# Designing a minibinder for a YbaK-like protein

The surface covered by the binder is a patchwork of loops, strands and short stretches of helix, where exposed backbone lies among charged and hydrophobic side chains. It belongs to a YbaK/aminoacyl-tRNA synthetase-associated domain-containing protein from the Terrabacteria group. Binding has not been measured, and every structure and outcome here is a computed prediction.

The target, possibly one domain of the full protein: MVIRISEELNKLEINYEIMDIDPKYSDTKEFCEKYSINPENAINSLLITSKNAIPKYVMTVIQATRRIDVNHKLKNLTGFKRLSFADSEKTKNITGMELGAVTPFGLQEMNISLYVDAPIMNLDYIILGGGVRSQKIKTTPEIFKKIQYCLISDISQ

The starting binder, a helical chain of 64 residues: MTKNDILYALGLFVNQNKMSKEEYEEIEDALLDEIDEVDEFMEWLEENFPDIYDMVVKYEKENS

Computed backbone of the complex, before any changes:
């Protein structure tokens, strides 16, 4: 899992910084408080599942201060009948990542589409999960323009 | 309170082991497929799953 993330980042030649953190503070609210991060720049990655006969998964990316509009905006974009959050066990089984650590990177080989909330593209920097609870990735939103499986769209409430 | 807000709360509760997966699926079906209006859903939730109703109301009050 971690190896796939490194491979994607290196292939894309993305400028990024790895932030080593105490895993006790990996959840976004605690992370922002402990490390004095503006929550507007802290990014949640949330796995979404469909209710098809064979479930499909999409990854969504949103600021910590916003909520994904799951069964209106996102549903209309994906064309699925019904969407819900993948629980923590499903998220770990599908992505290999714990909640608080989920990253949007390294997903191409899993056939998981990536949807990024449009307001994120106006930020001068972003901090998001690094795939393990001990790490965050600090980068710019320009990274999402380099990810081919990514759609930038208005998906928040 | 919107249906989307309720969906967020339910997702949190199941991840915290505060509701079973069976309860989550039944409540999720009612929320998304069976009951169109939020107020009607909340009445149904209070009648059928009163402890979860109380948790949703508390969570949204504290996080809205």
């Amino acid at each position: 899992m971690v190896i796939r993330i490194s491979e994607e980042l290196n292939k894309l030649e993305i400028n990024y910084e790895i932030m080593d953190i105490d895993p006790k503070y990996s959840d976004t609210k605690e992370f922002c408080e402990k490390y004095s991060i503006n929550p507007e720049n802290a990014i949640n990655s949330l796995l979404i599942t469909s209710k098809n006969a064979i479930p499909k998964y999409v990854m969504t990316v949103i600021q910590a201060t916003r909520r994904i509009d799951v069964n209106h905006k996102l549903k209309n974009l994906t064309g699925f009948k019904r969407l819900s959050f993948a629980d923590s066990e499903k998220t770990k089984n599908i992505t290999g990542m714990e909640l608080g650590a989920v990253t949007p990177f390294g997903l191409q080989e899993m056939n998981i589409s990536l949807y990024v909330d449009a307001p994120i593209m106006n930020l001068d920097y972003i901090i998001l999960g690094g795939g393990v609870r001990s790490q965050k990735i600090k980068t710019t939103p320009e990274i999402f323009k380099k990810i081919q499986y990514c759609l930038i769209s208005d998906i928040s409430q | 309170m919107t249906k989307n807000d309720i969906l967020y709360a339910l997702g949190l509760f199941v991840n915290q082991n505060k509701m079973s997966k069976e309860e989550y699926e039944e409540i999720e079906d009612a929320l998304l497929d069976e009951i169109d209006e939020v107020d009607e859903f909340m009445e149904w939730l209070e009648e059928n799953f009163p402890d979860i109703y109380d948790m949703v109301v508390k969570y949204e009050k504290e996080n809205s």

Each step makes one or more replacements in the best design so far and is judged against it.

## The binder's first helix

What does histidine in place of Asn4 do? It is predicted to be severely damaging. Asn4 hydrogen-bonds to the target's Gln157 and the backbone of its Ile68 and Val70, while the variant cannot be placed reliably on the target. A ring probably cannot reproduce the small amide's bonding geometry, and Asn4 stays.

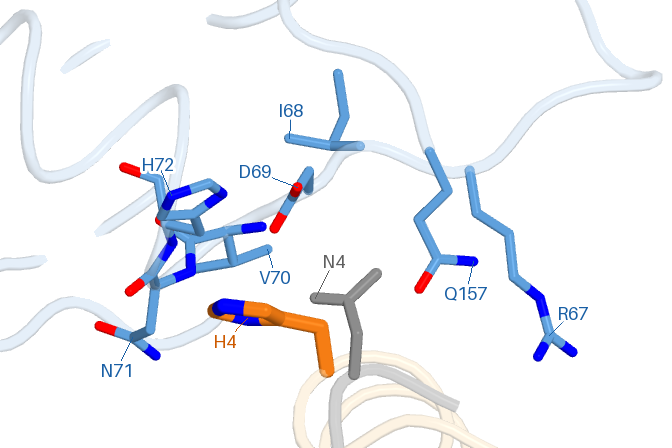
Histidine in place of Asn4, laid onto the earlier pose near target Ile68, Val70 and Gln157, with the old side chain gray, the new one orange and target residues blue. Throughout, dashed lines are the polar contacts of just the one model drawn; the text follows the consensus of the predictions, so the two can differ.

How does the binder fare with histidine in place of Tyr8 and glutamine in place of Asn15? The pair is predicted to be advantageous and is carried forward. His8 keeps tyrosine's contacts with the target's Arg67, Phe85 and Ile68 backbone, and now also rests against Ile68. Whereas Asn15 bonds to the target's Ser88, the longer Gln15 lies against its Leu46 and bonds to the backbone of Leu47 and Ala86. That reach may help, but neither replacement can be credited alone.

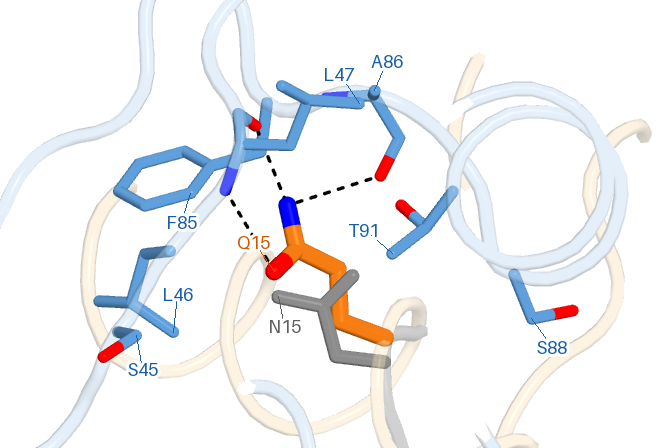
Glutamine in place of Asn15 near target Leu46, Leu47 and Ala86, with the old binder laid onto the new pose.

What about glutamine in place of Asn4 with methionine in place of Leu7? Together they are predicted to be highly damaging and are dropped. Met7 touches the target's Val70 and Phe85, as leucine does. Gln4 keeps the Val70 backbone bond but trades the target's Ile68 and Gln157 for bonds to Asp69 and Asn71. This shift is a plausible cause, though methionine may share the blame.

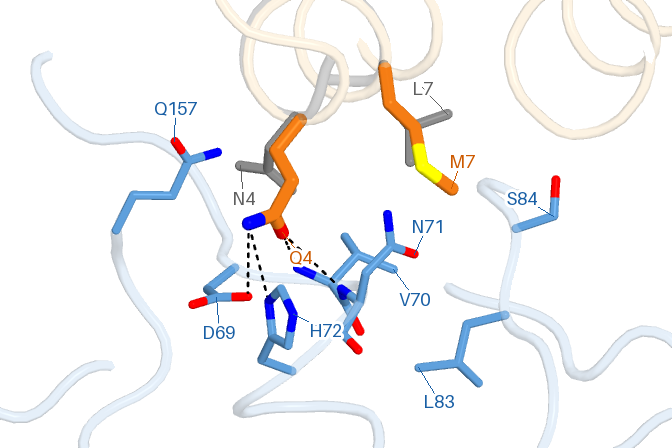
Glutamine in place of Asn4 and methionine in place of Leu7, near target Asp69, Val70 and Asn71.

## The binder's fourth helix

What follows from lysine in place of Tyr59? The prediction is that it is damaging, so tyrosine stays. Tyr59 only grazes the target's Ala64 and Arg67, and lysine makes no lasting contact. The binder's Asp5, Leu7 and Gln15 also lose contacts, suggesting that the ring may help position the first helix.

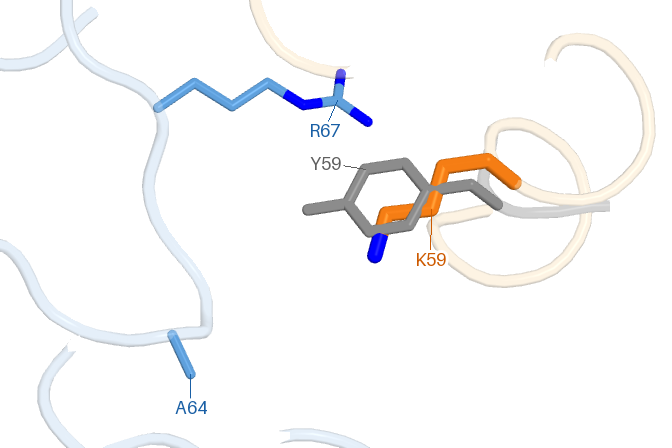
Lysine in place of Tyr59, near target Ala64 and Arg67.

How does methionine in place of Glu60 compare? It is predicted to be tolerated, with no gain, and is not kept. The salt bridge to the target's Arg67 disappears, while the binder's Tyr59 and Asn63 pick up contacts with that arginine, perhaps compensating.

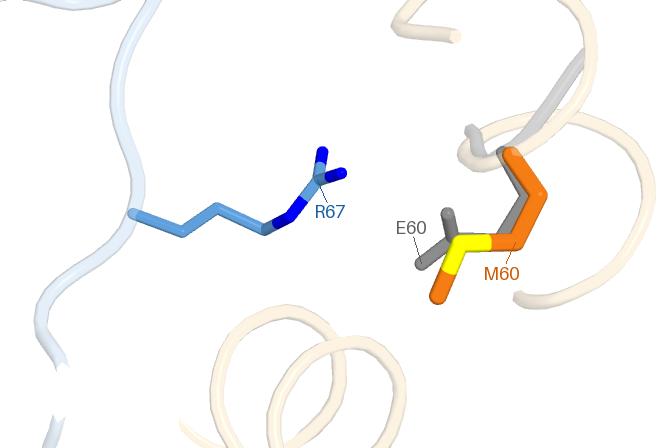
Methionine in place of Glu60, near target Arg67.

## The first helix and the loop after it

What comes of glutamine in place of Asn4, proline in place of Leu7 and serine in place of Asn17? The combination is predicted to be severely damaging and is discarded. With no dependable binding position, the variant gives no view of what becomes of the contacts made by Asn4 and Leu7 around the target's Val70, or by Asn17 at its Ser88. Proline tends to break helices, but its effect is not isolated here.

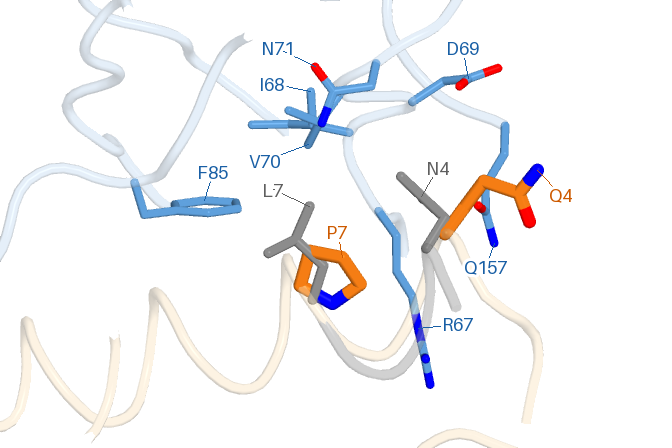
Glutamine in place of Asn4 and proline in place of Leu7, laid onto the earlier pose near target Ile68, Val70 and Phe85.

And isoleucine in place of Met19? This loop replacement is predicted to be advantageous and joins the best design so far. Neither side chain holds a contact with the target. Elsewhere, the binder's Gln15 settles against the target's Leu47 and its Asp5 loses a bond to the target's Gln157. The contacts offer no clear explanation.

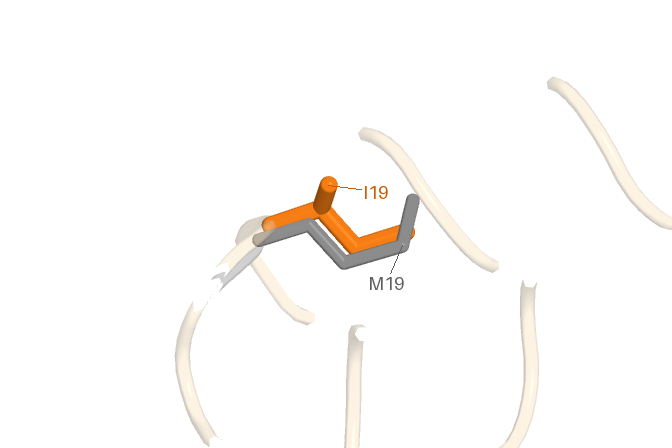
Isoleucine in place of Met19, with no target residue close enough to draw.

What is the effect of glycine in place of Asn17? It is predicted to be advantageous and is retained. Asn17 hydrogen-bonds to the target's Ser88 and leans on Leu99, whereas glycine merely brushes them. Lost contacts do not explain a gain, but glycine's backbone freedom may suit this turn.

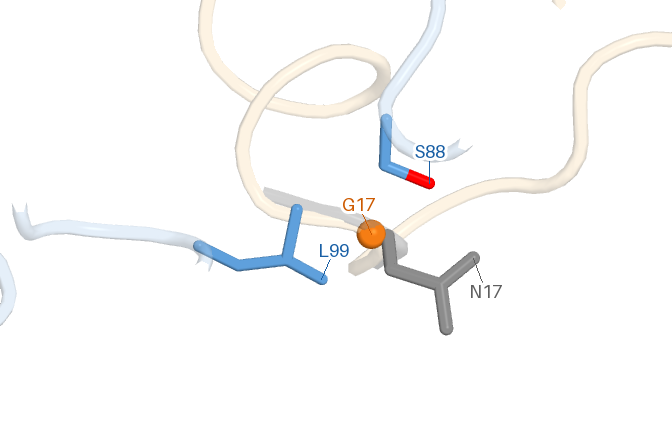
Glycine in place of Asn17, near target Ser88 and Leu99.

## Around the fourth, first and second helices

With the loop altered, what does methionine in place of Glu60 do? Again it is predicted to be tolerated and is not adopted. The bridge to the target's Arg67 goes, and the binder's Tyr59 moves against that residue. The bridge appears dispensable.

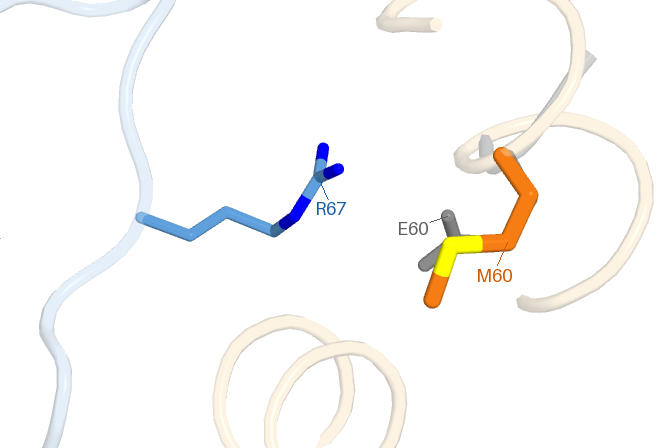
Methionine in place of Glu60, beside target Arg67.

What happens with arginine in place of Lys61? The predicted effect is neutral, and lysine stays. The positive charge is conserved, and neither residue engages the target steadily.

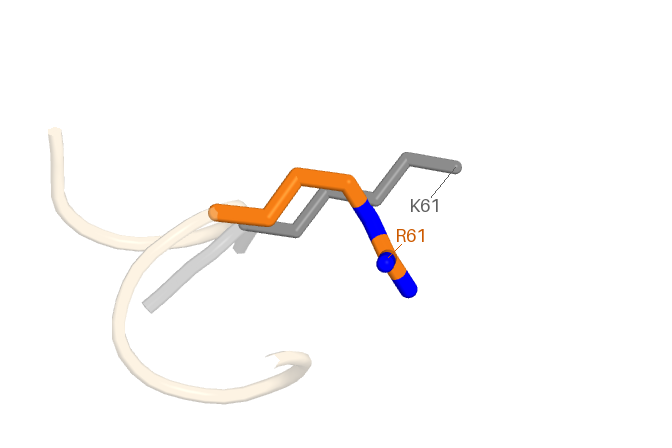
Arginine in place of Lys61, with no target residue close enough to draw.

How does leucine in place of Gln15 fare? It is predicted to be highly damaging and is dropped. Gln15 lies against the target's Leu46, Leu47 and Thr91 and bonds to the backbone of Leu47 and Ala86. Leucine keeps only the Thr91 contact. Lacking an amide, it probably leaves those backbone groups without a partner.

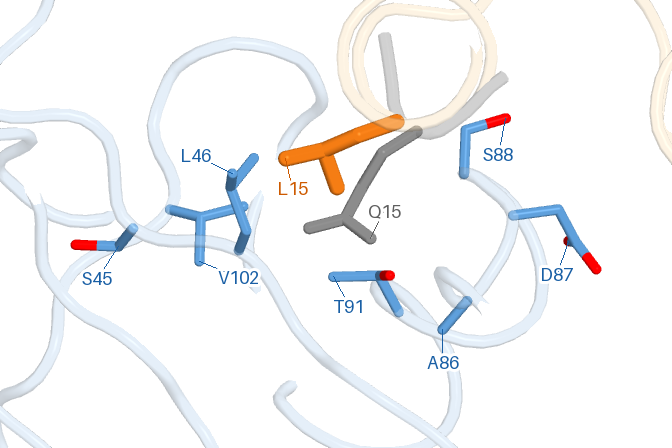
Leucine in place of Gln15, near target Leu46, Ala86 and Thr91.

What if methionine in place of Glu60 is combined with arginine in place of Lys61? The pair is predicted to be tolerated, like each alone, and is not kept. Neither new side chain holds onto the target, and the binder's Tyr59 again meets the target's Arg67 as the salt bridge is lost.

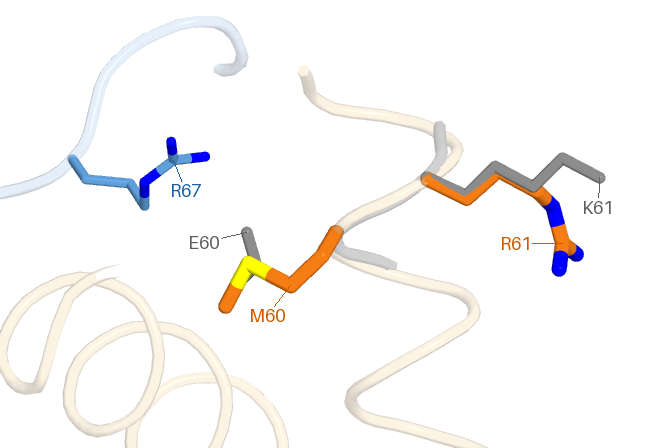
Methionine in place of Glu60 and arginine in place of Lys61, with target Arg67.

What does lysine in place of Glu34 bring? This second-helix replacement is predicted to be tolerated and is left out. Neither residue has a stable target contact, which probably explains why reversing the charge matters little.

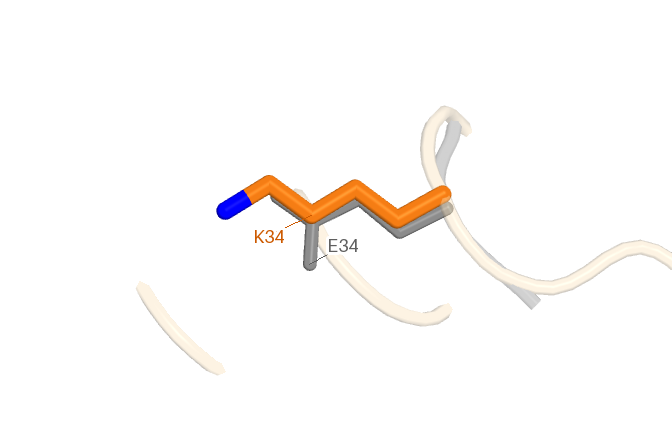
Lysine in place of Glu34, with no target residue close enough to draw.

## The first helix and its neighbors

What results from tryptophan in place of Asn4? It is predicted to be damaging, so asparagine remains. The ring rests on the target's Val70 and Asn71 but gives up the bonds to Gln157 and the Ile68 and Val70 backbone. Since the smaller histidine fares worse still, lost bonding geometry seems a better explanation than bulk alone.

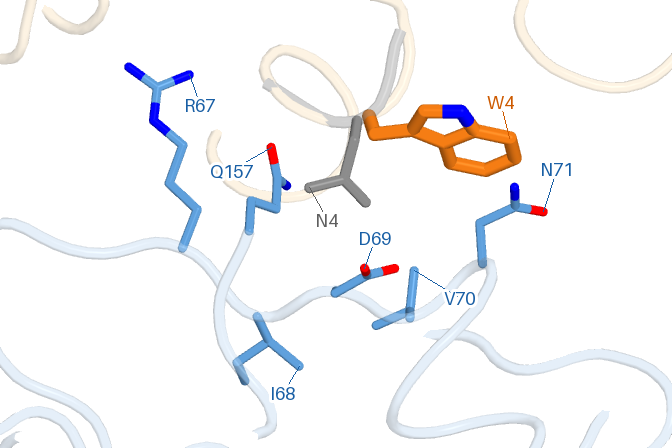
Tryptophan in place of Asn4, near target Ile68, Val70 and Asn71.

How about serine in place of Gln15? The replacement is predicted to be damaging and is set aside. Serine only skims the target's Leu46, Ala86 and nearby residues. Although polar, it seems too short to make glutamine's bonds to the Leu47 and Ala86 backbone.

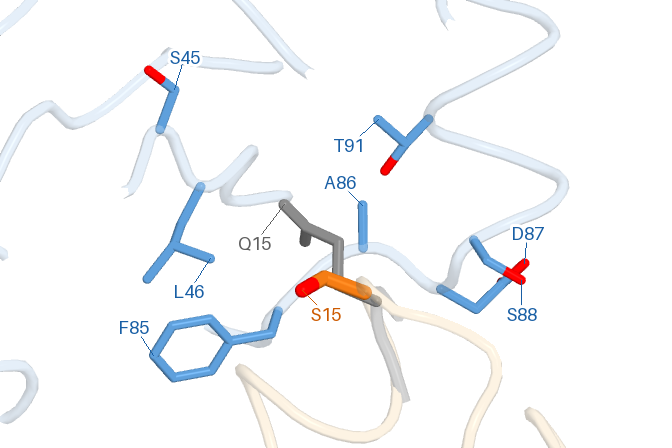
Serine in place of Gln15, near target Leu46, Ala86 and Thr91.

What do arginine in place of Gln15 and tryptophan in place of Tyr59 do together? They are predicted to be severely damaging and are not kept. Trp59 lies against the target's Arg67, which tyrosine scarcely reaches. Arg15 contacts the target's Leu46 and Leu99 but lacks glutamine's backbone bonds. That loss echoes leucine and serine, though tryptophan's share is unknown.

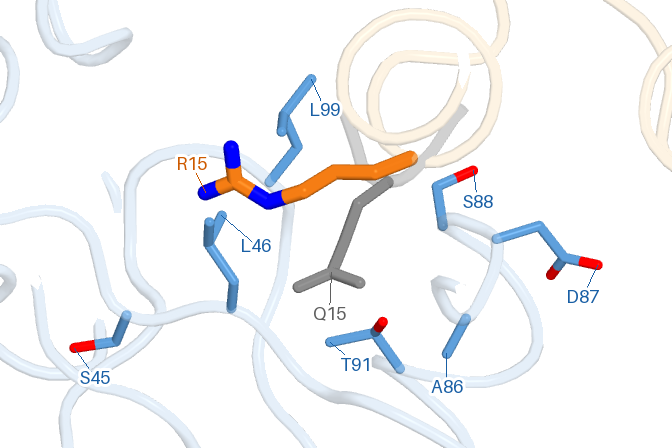
Arginine in place of Gln15, near target Leu46, Ala86 and Leu99.

What is the outcome of phenylalanine in place of Leu12, threonine in place of Ile27 and lysine in place of Glu46? The set is predicted to be advantageous and is adopted. Leu12 hardly reaches the target's Asn44 and Leu46, whereas Phe12 sits against Leu46. The binder's Gln16 also gains a bond to the target's Gly100 backbone. Binder positions 27 and 46 make no steady target contact before or after. Added hydrophobic contact is a plausible cause, but no replacement is isolated.

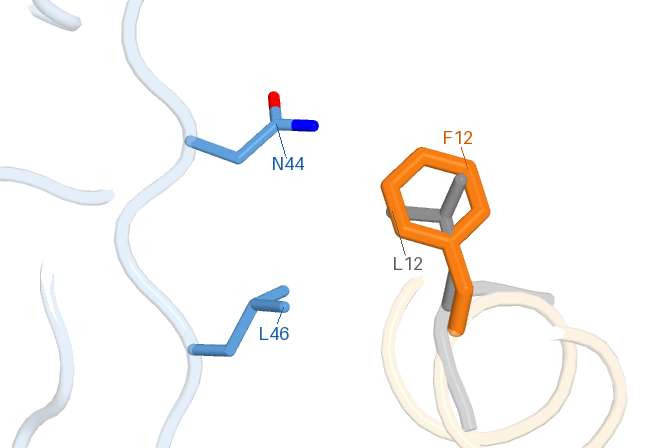
Phenylalanine in place of Leu12, near target Asn44 and Leu46.

## The whole interface

The best design overall carries His8, Phe12, Gln15, Gly17, Ile19, Thr27 and Lys46. It is predicted to be far better than the start, with a confidently modelled interface.

Its sequence: MTKNDILHALGFFVQQGKISKEEYEETEDALLDEIDEVDEFMEWLKENFPDIYDMVVKYEKENS

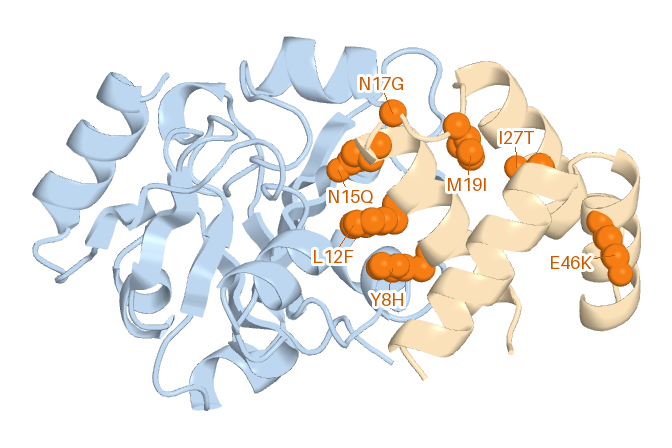
The final complex, with the target pale blue, the binder pale orange and side chains that differ from the start as orange spheres.

The predictions favor a first helix anchored by amides that reach the target's exposed backbone: the binder's Asn4 at Ile68 and Val70, and its longer Gln15 at Leu47 and Ala86. Between them, the modelled binder sets Leu7 against the target's Val70, His8 against Arg67, Ile68 and Phe85, and Phe12 against Leu46. The predictions also favor glycine and isoleucine at binder loop positions 17 and 19, and tyrosine over lysine at 59.

Around this core, the binder's Asp5, Asp29 and Asp33 pair with the target's Arg67 and Arg82, though these acids are never varied. Binder positions 34, 60 and 61 accept the replacements tried. What the predictions disfavor most consistently is any replacement that gives up the backbone bonds of Asn4 or Gln15, even when it adds other contacts.